Scientist: The target is a bacterial serine acetyltransferase: MLRKLNSLIKWIFSNDFRCGISYLRKRNIKFPHPIGIVIGKNVELGNNCTIYQNVTIGAKTEKDAKLKLYPKIGNNVVIGANALIIGDIKIGNNSYIGAGSVVLKDVDEGSVVVGNPAKVLR

The starting binder is a nanobody: DVQLVESGGGLVQPGGSLRLSCAASGRTFSTYFYGWFRQAPGKAREFVVAILPNGVTADAVSLEGRFTISRDNAKNTVYLQINSLRPEDTAVYYCASGEQLRPGDDGSGIRADYWGQGTLVTVSS

Co-folded model of the target and the binder:
């Protein structure tokens, strides 16, 4: 009991899951290193995504946040450490976002993107 | 710590095929990305193909789909199948790996945490 409470307190204080922890658990979202992660209130996530440490997923501006203009992420997406996914963009199913990537545009399904700004690995 | 050992390089004729192997040892194979890079004489090292933990693959468009990556988790081995070999495919081929794919040091390519020693493929008639 006490260990579970301490782990929950650490998760809550170490991350900003504005979309809700229940939402993430129901979609089987994996957090290999659950620290420094920010997921905006209206971010959409598919099932079985993996999200590494220090990732930010959110609206571009406060105005956009009020308009619910948030990223929409598909199924089975892996998001590498320190990635930024910002704006009213779609991340297709089975994509991979490399560590440190700045994703400001749509990512097609089955794509691997890397860099700042993120580009498809070709 | 992961160690990567490539094998299977050699001399082949144009139009031939070759399969390279990369034996991985050390910690956690299934959560790492694996990839192949190559470096022709006098050229920069270039990306060939990668396989990511979620099963997605990426290959360089300039190689026209002639290069296929696969993995065998039971053997901790990654393979590169090279078909329709051309003289310009002559290069040292490197297996590479890391926990997460990220941009290279100079921003020009892909950085990996672990690299093999390389295996030479020579394509000549």
């Amino acid at each position: 009991m006490l260990r579970k409470l301490n782990s929950l307190i650490k998760w809550i204080f170490s991350n900003d899951f504005r979309c809700g922890i229940s939402y993430l658990r129901k979609r089987n979202i994996k957090f290999p290193h659950p620290i420094g992660i920010v997921i905006g209130k209206n971010v959409e996530l598919g099932n079985n995504c993996t999200i590494y440490q220090n990732v930010t997923i959110g609206a571009k501006t406060e105005k956009d946040a009020k308009l619910k203009l948030y990223p929409k992420i598909g199924n089975n997406v892996v998001i590498g450490a320190n990635a930024l996914i910002i704006g009213d963009i779609k991340i297709g199913n089975n994509s991979y976002i490399g560590a440190g990537s700045v994703v400001l545009k749509d990512v097609d399904e089955g794509s691997v993107v890397v860099g700042n700004p993120a580009k498809v690995l070709r | 710590d992961v160690q990567l050992v490539e094998s299977g390089g050699g001399l082949v004729q144009p139009g031939g095929s070759l399969r390279l192997s990369c034996a991985a040892s050390g910690r956690t194979f299934s959560t790492y990305f694996y990839g192949w890079f190559r470096q022709a004489p006098g050229k920069a090292r270039e990306f060939v193909v990668a396989i990511l933990p979620n099963g997605v693959t990426a290959d360089a468009v300039s190689l026209e789909g002639r290069f296929t990556i696969s993995r065998d988790n039971a053997k901790n081995t990654v393979y590169l199948q090279i078909n329709s070999l051309r003289p310009e495919d002559t290069a040292v081929y490197y297996c590479a790996s890391g926990e997460q794919l990220r941009p290279g040091d100079d921003g020009s390519g892909i950085r990996a945490d672990y690299w093999g020693q390389g295996t030479l493929v020579t394509v000549s008639s």

Numbering each chain sequentially, without an antibody scheme, how does it sit?

Colleague: It rests on target loops. From CDR2, L52, P53, V56 and A58 cover the patch around the target's Y96 and V112, while N54 makes hydrogen bonds. CDR3 reaches the target's A81, A99, V114 and L121, and framework residues F47 and V61 meet the target's R122. All structures and shifts in binding here come from computation, not experiment.

Scientist: What does N54->H do in CDR2?

Colleague: N54 hydrogen-bonds with the target's N76 and S95 and lies against V78. The change is predicted to be severely damaging, and no reliable pose emerges. A bulkier ring probably cannot reproduce the small amide's bonds to the target backbone.

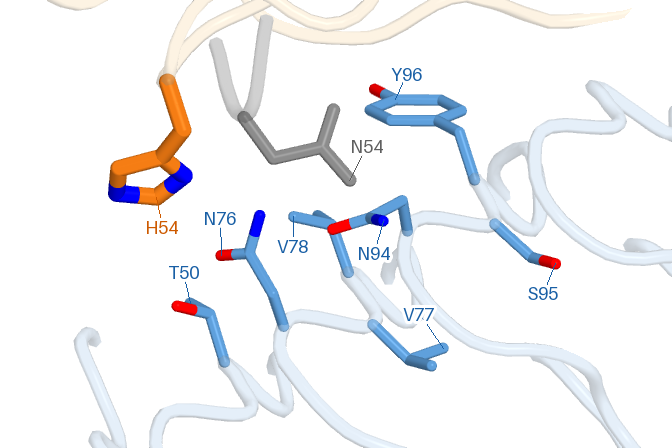
N54->H near the target's N76, V78 and S95, with the old side chain gray, the new one orange and target residues blue. The close-ups each come from a single predicted structure, whose polar contacts are dashed; the description keeps to bonds found in a majority of the models.

Scientist: And L101->Q, in CDR3?

Colleague: L101 contacts the target's Y96 and V114, and its backbone hydrogen-bonds to Y96 and A99. Predicted affinity falls sharply, leaving the binder's placement uncertain. Glutamine has the same backbone groups, so the likely problem is a polar amide replacing hydrophobic packing.

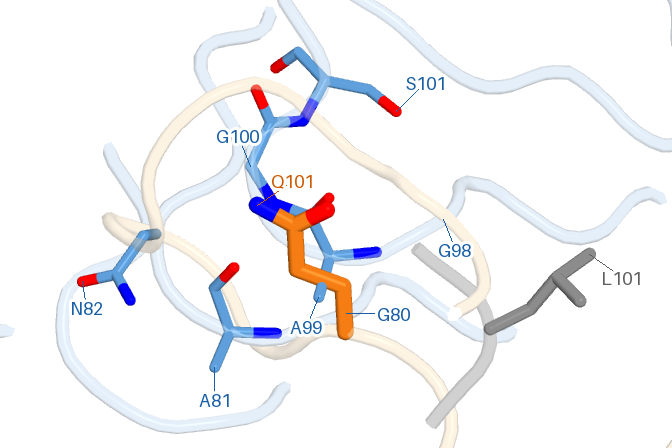
L101->Q laid onto the earlier design's pose, near the target's A81, G98 and A99.

Scientist: How about V56->L?

Colleague: V56, in CDR2, nestles against the target's G110 and V112. The mutant underperforms badly in silico and finds no trustworthy pose. Both residues are hydrophobic, which suggests leucine is too long or differently shaped for this spot.

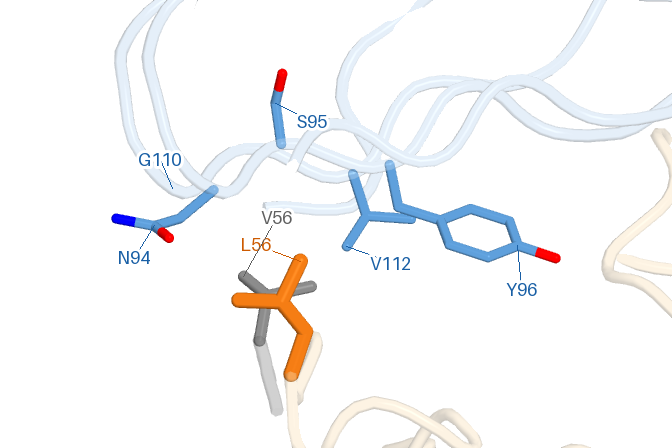
V56->L beside the target's G110 and V112.

Scientist: What happens with P103->N?

Colleague: This CDR3 proline leans on the target's V114. Predicted affinity rises, and the mutant becomes the baseline. Asparagine keeps V114 and adds the target's G115, although the binder's Q100 loses the target's A99. The extra reach, or release from proline's rigid ring, may let the loop settle better.

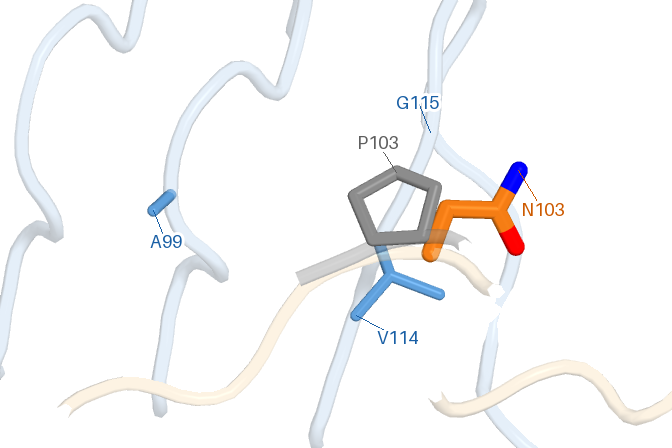
P103->N with the target's A99, V114 and G115.

Scientist: Then N103->F, at the same position?

Colleague: N103 now touches the target's V114 and G115. Replacing it is expected to hurt considerably, so asparagine stays. Phenylalanine meets the same residues, so contacts alone don't explain this; the ring may be too bulky for a comfortable fit.

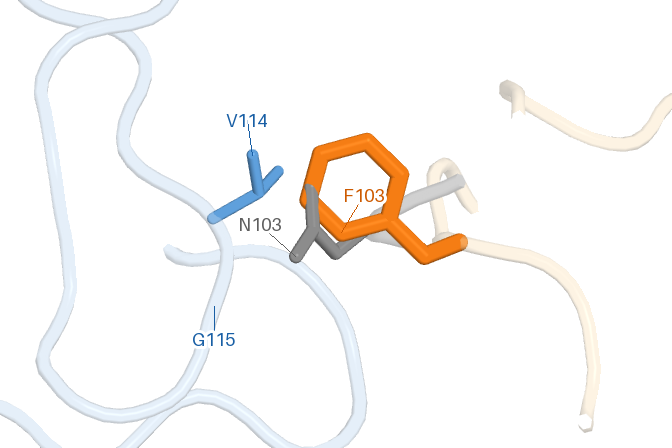
N103->F next to the target's V114 and G115.

Scientist: What about L52->F in CDR2?

Colleague: L52 sits against the target's Y96 and V112. This mutant outperforms the baseline in silico and replaces it. Phenylalanine keeps those partners, while the binder's L101 gains the target's G98 and N103 loses V114. A broad aromatic face plausibly covers the tyrosine and valine more fully.

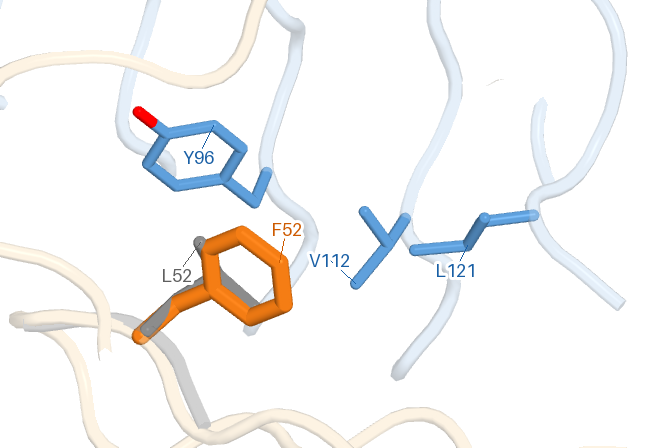
L52->F among the target's Y96, V112 and L121.

Scientist: And S108->G?

Colleague: S108, in CDR3, has no lasting contact with the target. The change is predicted to be advantageous and joins the baseline. Glycine only grazes the target's L121, and the binder's L101 loses G98 again. Contacts offer little explanation, but glycine may permit a more favorable turn in the loop.

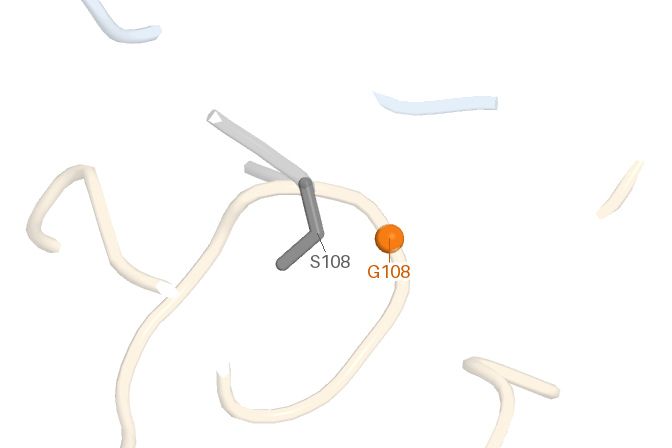
S108->G, with no target residue close enough to be drawn.

Scientist: How does N103->G fare?

Colleague: In this baseline, N103 rests on the target's G115. Predicted affinity is much lower with glycine, which gives up G115 and merely brushes V114. Taken with proline and phenylalanine, this suggests the position prefers a modest side chain able to reach G115 without crowding.

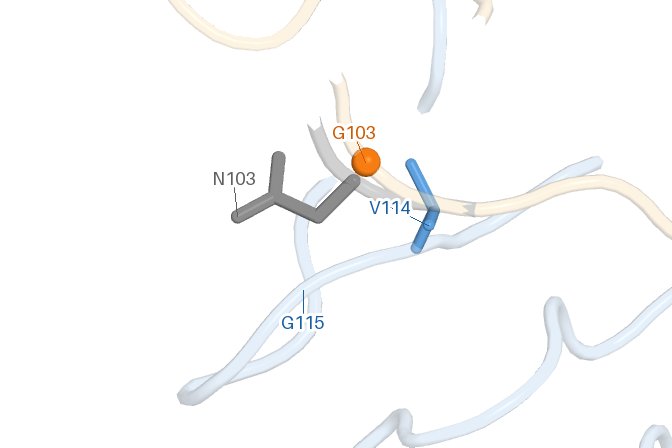
N103->G near the target's V114 and G115.

Scientist: What does A58->V do?

Colleague: A58, in CDR2, fits against the target's V112 and L121. Valine is predicted to be highly damaging. It keeps those contacts and adds the target's R122, but the binder's F47 loses L121. The added bulk may wedge the framework out of its preferred position.

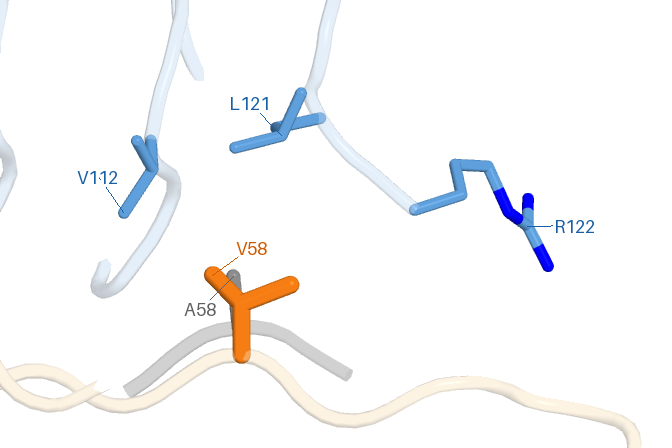
A58->V with the target's V112, L121 and R122.

Scientist: And I110->T, in CDR3?

Colleague: The binder's I110 lies on the target's L121. Predicted affinity falls steeply. Threonine holds no stable contact, and the binder's L101 and N103 lose their packing on the target's Y96 and G115. The binder's E99 gains a hydrogen bond to the target's H33 and contact with its Y52, and Q100 reaches its G80. These gains apparently cannot compensate for losing a hydrophobic support that positions CDR3.

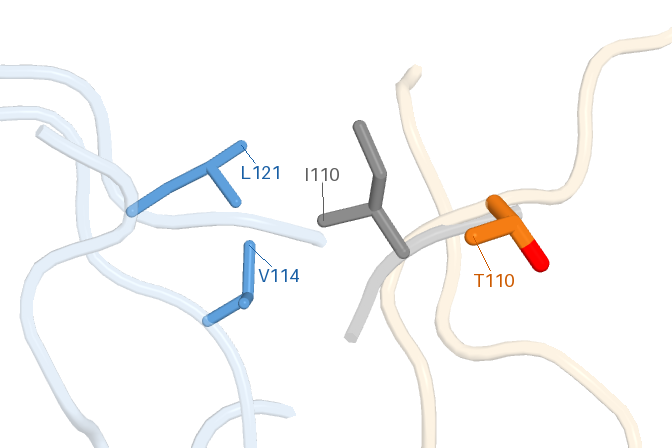
I110->T near the target's V114 and L121.

Scientist: What about R102->T?

Colleague: R102, also in CDR3, only skims the target's A99 and V114. The change is predicted to be tolerated, with no real gain, so the baseline stands. Threonine touches them just as lightly, suggesting that arginine's length and charge contribute little.

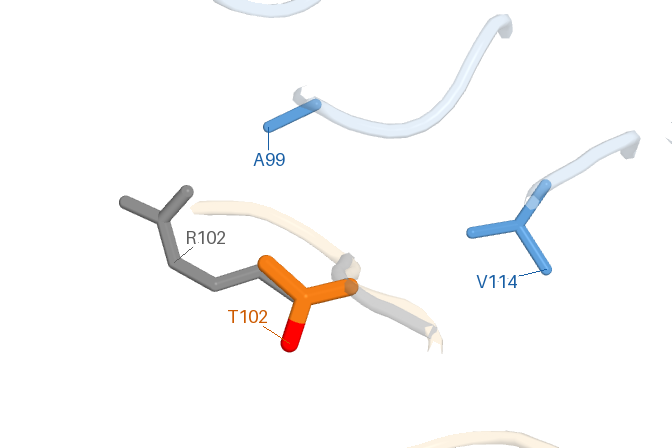
R102->T beside the target's A99 and V114.

Scientist: And R102->F?

Colleague: It replaces the same arginine, with its faint contacts to the target's A99 and V114. Predicted affinity is essentially unchanged, and arginine stays. Phenylalanine settles on A99, while the binder's F52, Q100 and L101 gain the target's L121, A99 and G98, respectively. Those additions bring no evident benefit, and the position seems permissive.

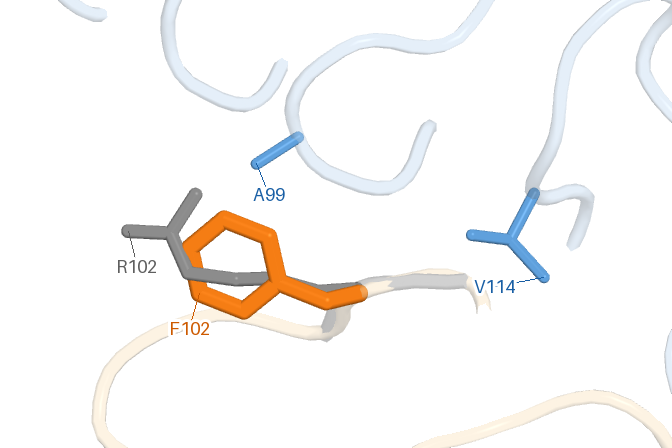
R102->F beside the target's A99 and V114.

Scientist: What happens with F52->I?

Colleague: F52 covers the target's Y96 and V112. The mutant underperforms by a wide margin in silico, with no dependable pose. Since leucine also docks here, hydrophobicity alone seems insufficient. Isoleucine branches right beside the backbone, which may spoil the fit.

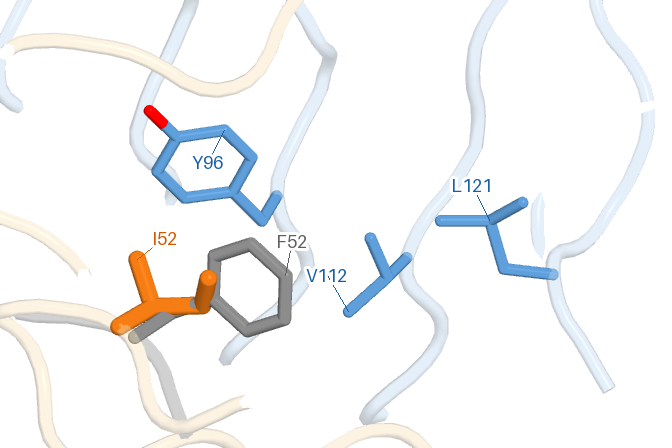
F52->I among the target's Y96, V112 and L121.

Scientist: How about G109->N?

Colleague: G109, in CDR3, lightly touches the target's V114. The change is expected to hurt, so glycine remains. Asparagine makes no persistent target contact, and its side chain may disturb a loop shape that glycine allows.

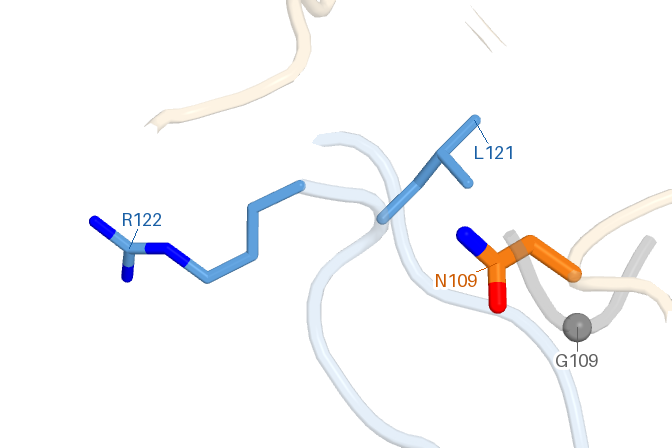
G109->N with the target's L121 and R122.

Scientist: And E99->M?

Colleague: The binder's E99, in CDR3, has only glancing contact with the target's Y96. Predicted affinity is far lower with methionine. It grazes Y96 too, and the binder's L101 gains the target's G98, so the contacts don't account for the loss. Glutamate's charge may support the loop or favor its position near the target.

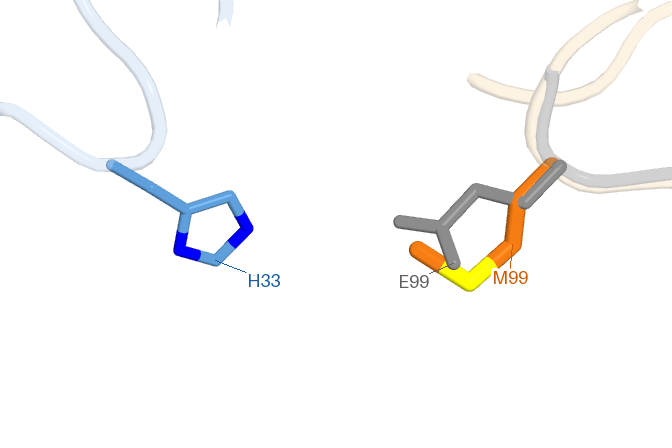
E99->M near the target's H33.

Scientist: Which design comes out best overall?

Colleague: The one carrying L52->F + P103->N + S108->G. Its predicted affinity is much higher than the starting design's, and its interface is modelled with confidence.

Its sequence is: DVQLVESGGGLVQPGGSLRLSCAASGRTFSTYFYGWFRQAPGKAREFVVAIFPNGVTADAVSLEGRFTISRDNAKNTVYLQINSLRPEDTAVYYCASGEQLRNGDDGGGIRADYWGQGTLVTVSS

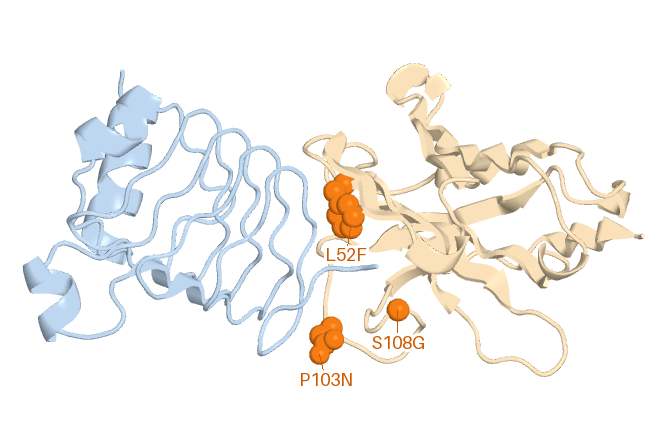
The final complex, with the target pale blue, the binder pale orange and side chains that differ from the start as orange spheres.

Scientist: So what does this target want from a binder?

Colleague: The predictions favor closely fitted hydrophobic side chains over the target's Y96, V112, V114 and L121. On the binder, that means an aromatic F52, compact V56, tiny A58, and aliphatic L101 and I110. Polar attachment comes from N54's small amide and from L101's backbone. The binder's F47, P53, V61 and Q100 also contribute contacts, though their alternatives are untested.

Within CDR3, the predictions favor asparagine at 103, facing the target's G115, glycines at 108 and 109, and glutamate over methionine at 99, while 102 accepts varied chemistry. They argue against extra bulk at 54, 56 and 58, isoleucine at 52, polar replacements at 101 and 110, and either a large ring or no side chain at 103. Added contacts alone do not raise predicted affinity; the side chain's shape has to suit its place.